Interviewer: The target is an AraC-type DNA-binding domain-containing protein from Burkholderiales: MPQYATIQGHVTYREGDGMPIAIPQGPVELTHAADSVTLSWQESNGAAGLAALPRDQFERYVREGLIALQN

The starting minibinder has 84 residues: HLFRPSKDSAVVIRAVYDPEAGVPRFEALRLYRDDGSPLVDIVNGNRPFSIAELEALAEEVAPDLRAPFRAIIAVLRERARRAQ

The two are predicted to dock like this:
């Protein structure tokens, strides 16, 4: 079953490429892996945006209330 | 510079599935091998990769990238299935 969450704050990730990527506020679908969580969302042209966060970074955002889990 | 693993590092991937093209396109994709050498280093691009090409890359990526990269492939495969 897909797991969902809501981006409720300023969530970005970026290391080493010079362009920060903001994850749009709103619903995201979660895919869990051993050391990461992949977030995916729908963009306006039918395309999907995707970002894989380290698990501890994802968990920190959840603890801080920037990502709200939906179960 | 090259993507490096650390506790604060993310797999930096920005990809969009283009239903007209029928393949995902990658604006950012940074993958490295076990020895730290770059396998793919796209920073501001628009490179298409088929799912089969991505699965082949997954066999070559460093072990700490493999699980998160396969998770992204699975999401892209599901998005492709939904688009049909």
């Amino acid at each position: 079953m897909p797991q969902y969450a809501t981006i409720q704050g300023h969530v970005t990730y970026r290391e080493g490429d010079g362009m920060p990527i903001a994850i749009p506020q709103g619903p995201v679908e979660l895919t869990h892996a051993a050391d990461s969580v992949t977030l995916s969302w729908q963009e306006s042209n039918g395309a999907a945006g995707l970002a894989a966060l380290p698990r501890d970074q994802f968990e920190r955002y959840v603890r801080e209330g920037l990502i709200a889990l939906q179960n | 510079h090259l993507f490096r693993p650390s506790k604060d590092s993310a797999v930096v991937i920005r990809a969009v599935y283009d239903p007209e093209a029928g393949v995902p396109r990658f604006e950012a994709l940074r993958l490295y091998r076990d020895d730290g050498s770059p396998l793919v280093d796209i920073v501001n691009g628009n490179r298409p990769f088929s799912i089969a090409e991505l699965e082949a890359l997954a066999e070559e990526v460093a072990p700490d990238l493999r699980a998160p990269f396969r998770a992204i492939i699975a999401v892209l495969r599901e998005r492709a299935r939904r688009a049909q």

Which site are we looking at?

Designer: Mostly target strands, including the small and hydrophobic residues from G46 to P54, with acidic E15 and D35 in loops. The binding effects described here may be plausible, but structures and outcomes alike are computed, not measured.

Interviewer: What does S6P+Y17H do to the binder?

Designer: The ranking is essentially unchanged, so the start remains the current lead. Position 6 is in a loop and 17 in the first strand, but neither design docks reliably enough to read contacts.

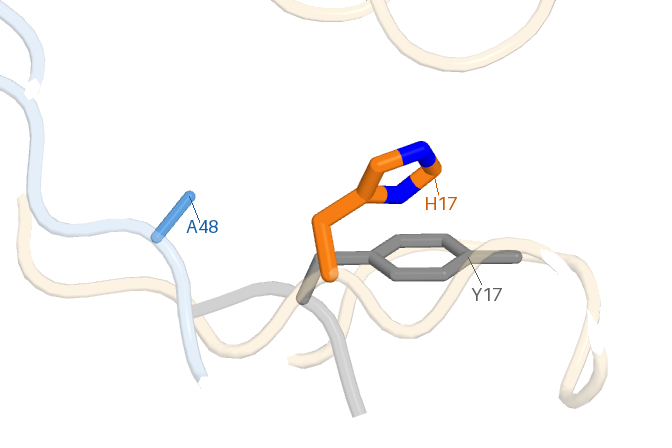
Y17H near target A48, with the old side chain gray, the new one orange and target residues blue. These views use one predicted model apiece and draw its polar contacts as dashes; only those that persist from model to model count as bonds in the text.

Interviewer: And A10E+A15Q+V75I?

Designer: It ranks lower and is dropped. The changes span a loop, the first strand and the second helix. With placement still uncertain, contacts cannot explain the decline.

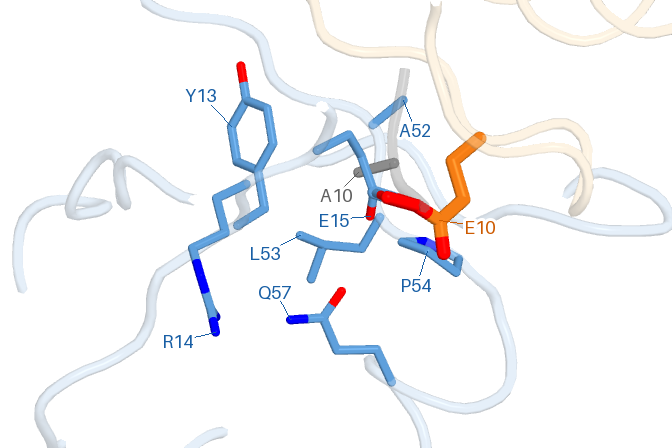
A10E with target Y13, R14 and L53.

Interviewer: What about A28R+P68R?

Designer: The modelled interface improves greatly, making this the current lead. The binder now has a credible placement. Its R28, on the second strand, forms a salt bridge with target E15, while R68, on the second helix, pairs with target D35 and lies against S36, A52 and P54. Matching those acidic residues probably helps, though neither change is isolated.

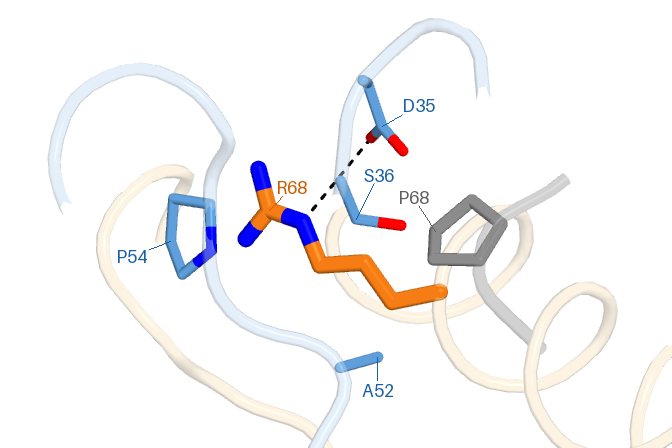
P68R with target D35, S36, A52 and P54.

Interviewer: How does K7G+I13L+R68K fare?

Designer: It ranks far lower. The shorter lysine loses target D35 and S36. Leucine preserves position 13's contacts with target L50, and loop residue K7 only grazed target P54. New bonds to target G16 and E43 do not compensate, and the blame cannot be divided.

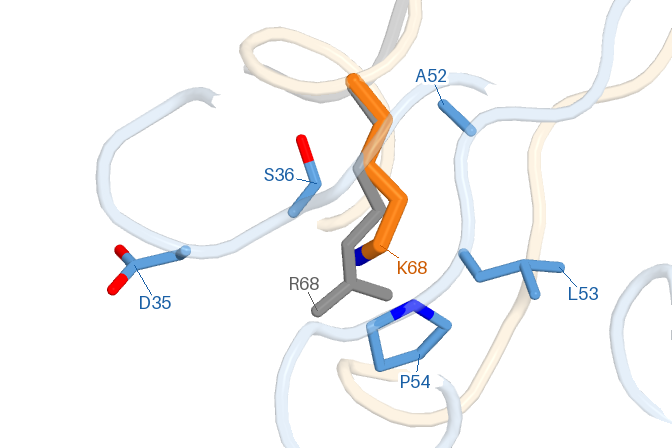
R68K with target D35, S36, A52 and P54.

Interviewer: And E27R+R68K?

Designer: The modelled interface deteriorates sharply, and the binder has no dependable placement. In the current lead, second-strand E27 hydrogen-bonds to target N45, so reversing its charge may add to any cost at 68.

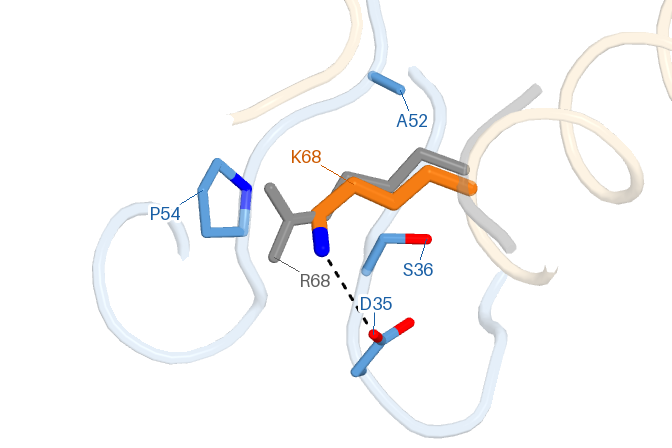
R68K beside target D35 and S36.

Interviewer: What happens with R4Y+A15I+L76V?

Designer: It ranks about level, so the current lead stays. Position 15 bonds to target A48 through its backbone, which isoleucine can also do. Valine only brushes target L50, where L76 rested, and loop position 4 had little contact to lose.

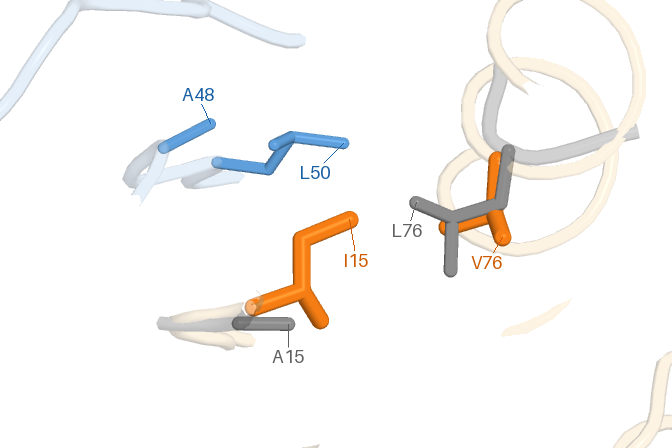
A15I+L76V with target A48 and L50.

Interviewer: And A10N+E27L+R68G?

Designer: That ranks much lower, with no trustworthy docking. Leucine cannot supply E27's side-chain hydrogen bond, glycine has nothing to reach target D35, and asparagine puts a polar group where A10 met target L53. Any of these could matter.

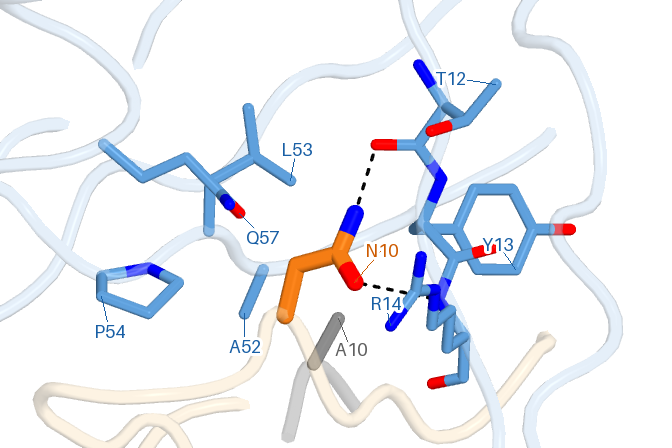
A10N with target Y13, R14 and L53.

Interviewer: What comes of V12A+V16R+R28Y?

Designer: It ranks higher and becomes the current lead. On the first strand, R16 keeps valine's contact with target A47 and adds a hydrogen bond to the target's N45 backbone. The smaller A12 retains target Y13 and A51 but leaves E15. Y28 replaces the salt bridge to target E15 with a hydrogen bond and packing. Contacts with target L53 and L50 thin elsewhere, and no single change can claim the gain.

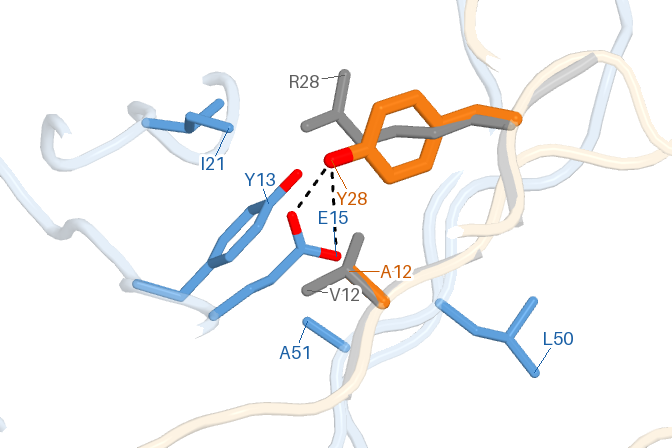
V12A+R28Y with target Y13, E15 and A51.

Interviewer: How about H1N+A10Y+V75I?

Designer: The modelled interface deteriorates badly. Y10 reaches more of the target, including P54 and Q57, but loses the backbone pairing with target R14, while binder F3, D8 and S9 also shed contacts. The ring may crowd this loop. Position 1 stays out of contact, and I75 adds target S40.

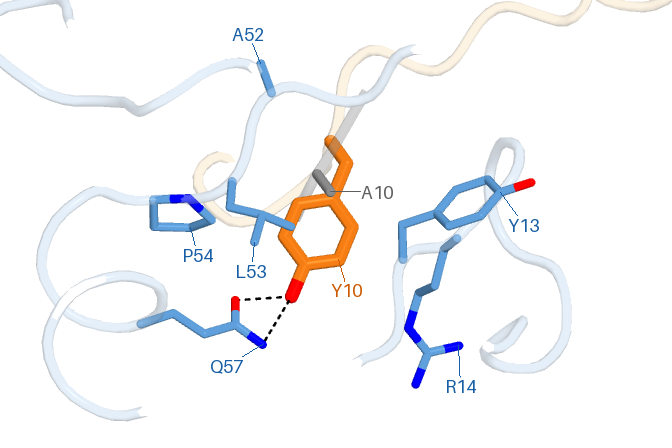
A10Y with target R14, P54 and Q57.

Interviewer: And F3K+R68K?

Designer: The ranking holds steady, and neither change is kept. Loop residue K3 retains only target D17 from phenylalanine's wider patch. K68 loses the bridge to target D35 but still meets S36, A52 and P54. That bridge therefore seems dispensable here, which cautions against blaming lysine alone in earlier rounds.

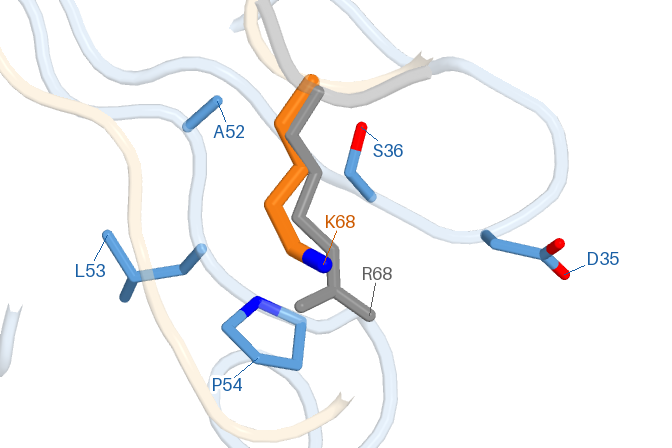
R68K with target D35, S36, A52 and P54.

Interviewer: What does R4H+R68W give?

Designer: A far lower ranking. Tryptophan hydrogen-bonds to target S36 but gives up D35, A52 and P54. The binder shifts, and its F3 leaves target E15 through D17. Since position 4 is marginal before and after, the bulky, uncharged ring is the likelier cause.

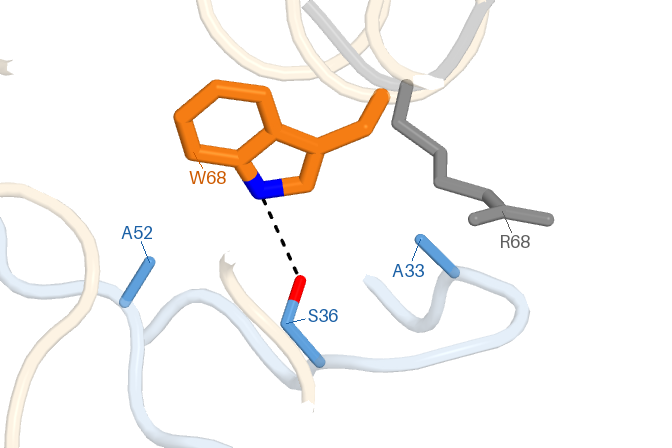
R68W with target A33, S36 and A52, the old binder overlaid on the new pose.

Interviewer: And F3Y+R16K+R68L?

Designer: This also ranks far lower. Leucine keeps target A52 and P54 but loses polar D35 and S36, and Y3 makes no lasting contact. K16 preserves the bond to target N45, so suspicion falls more on the other changes.

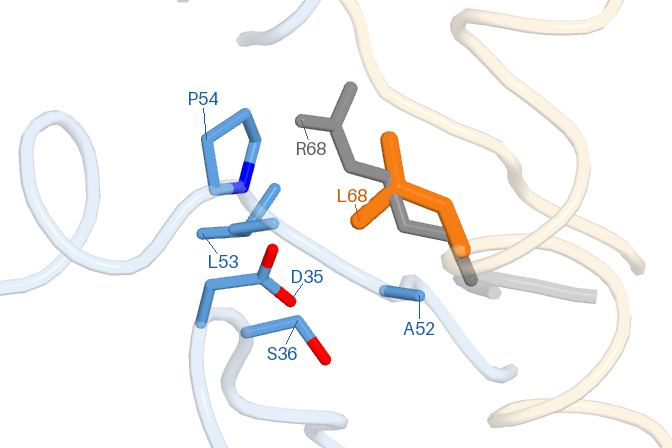
R68L with target D35, S36, A52 and P54.

Interviewer: What about A12V+R68W?

Designer: The modelled interface deteriorates severely. W68 again trades its predecessor's contacts for a bond to target S36, and the binder moves, with its V12 and I13 backbones now pairing with target A52. Valine was compatible with an earlier lead, so the repeated shift points toward tryptophan.

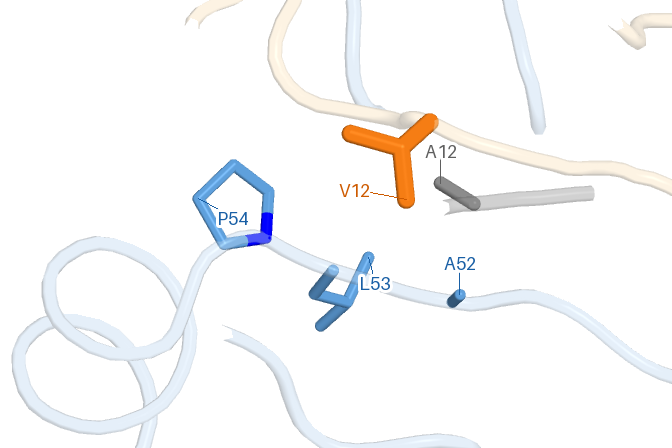
A12V with target A52, L53 and P54, the old binder overlaid on the new pose.

Interviewer: How does P24W+Y28R do?

Designer: The modelled interface improves, and this becomes the current lead. R28 restores the salt bridge to target E15, and binder L76 regains target L50, though F3 and S9 lose some contacts. W24, on the second strand, has no stable target contact, but an indirect contribution remains possible.

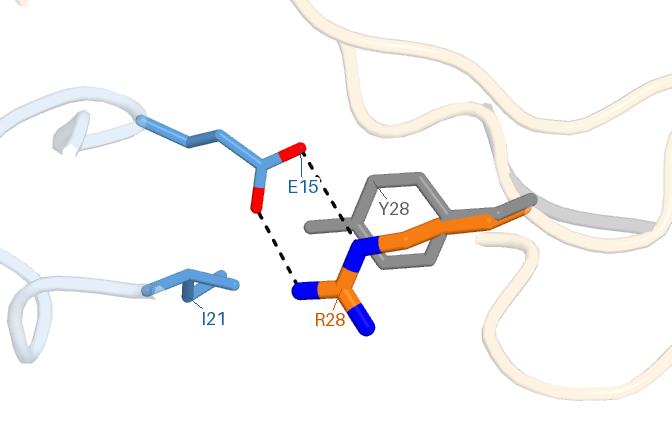
Y28R with target E15 and I21.

Interviewer: And R28H+S37T?

Designer: It ranks about the same and is not carried forward. Histidine lies against target E15 and hydrogen-bonds to it, apparently an adequate substitute for the salt bridge. Loop position 37 stays off the interface.

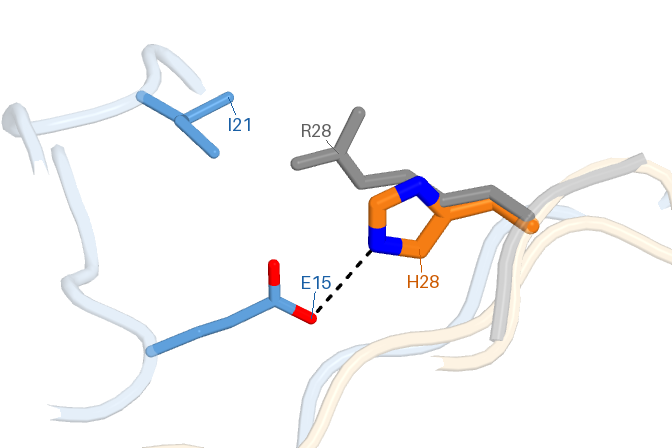
R28H with target E15 and I21.

Interviewer: What happens with A10D+V75I?

Designer: There is no appreciable change in rank, so the current lead stands. D10 still touches target Y13 and L53 and bonds to the R14 backbone, while I75 keeps target T31, T38 and L50. Tolerance of V75I here suggests that A10Y drove that earlier decline.

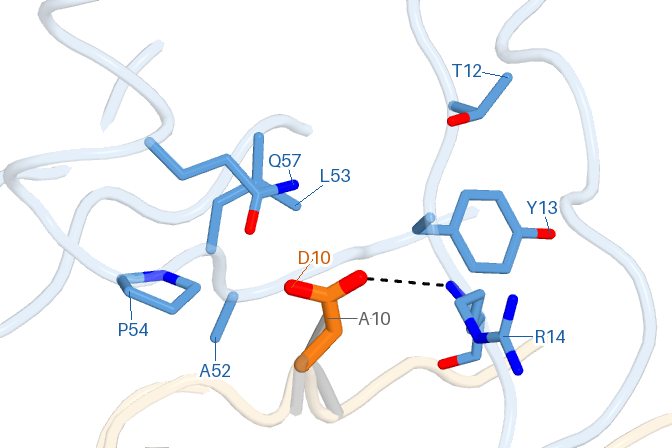
A10D with target Y13, R14 and L53.

Interviewer: Which design ranks highest overall?

Designer: The one carrying V12A+V16R+P24W+A28R+P68R, which ranks far above the start and has a confidently predicted interface: HLFRPSKDSAVAIRARYDPEAGVWRFERLRLYRDDGSPLVDIVNGNRPFSIAELEALAEEVAPDLRARFRAIIAVLRERARRAQ

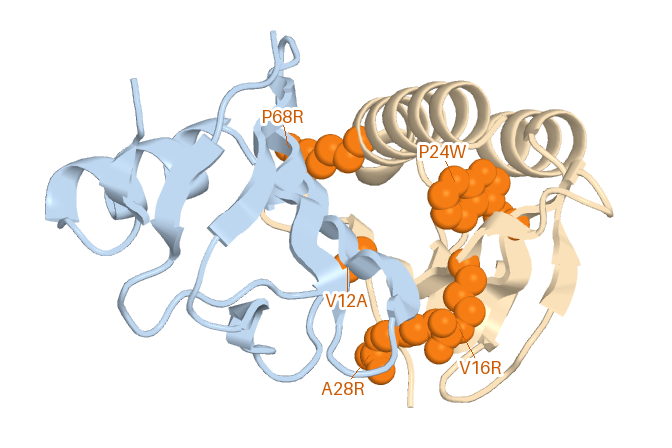
The final complex, with the target pale blue, the binder pale orange and side chains differing from the start as orange spheres.

Interviewer: What does this target want from a binder?

Designer: The predictions favor a strand whose V11, I13 and A15 backbones pair with target A52, L50 and A48, beside hydrophobic helix residues I72, V75 and L76 covering target L50. Polar partners surround that core: binder R16 and E27 for target N45, R79 for target E29, and arginine or another hydrogen-bonding side chain at 28 for target E15.

At binder position 68 they favor arginine, long enough to lie along target A52 and P54 and charged to meet D35. Lysine is tolerated in only one combination. Position 10 appears to suit compact residues such as alanine or aspartate. Although every change comes bundled with others, the predictions argue against tryptophan, leucine or glycine at 68, a large ring at 10, and arginine or leucine in place of E27.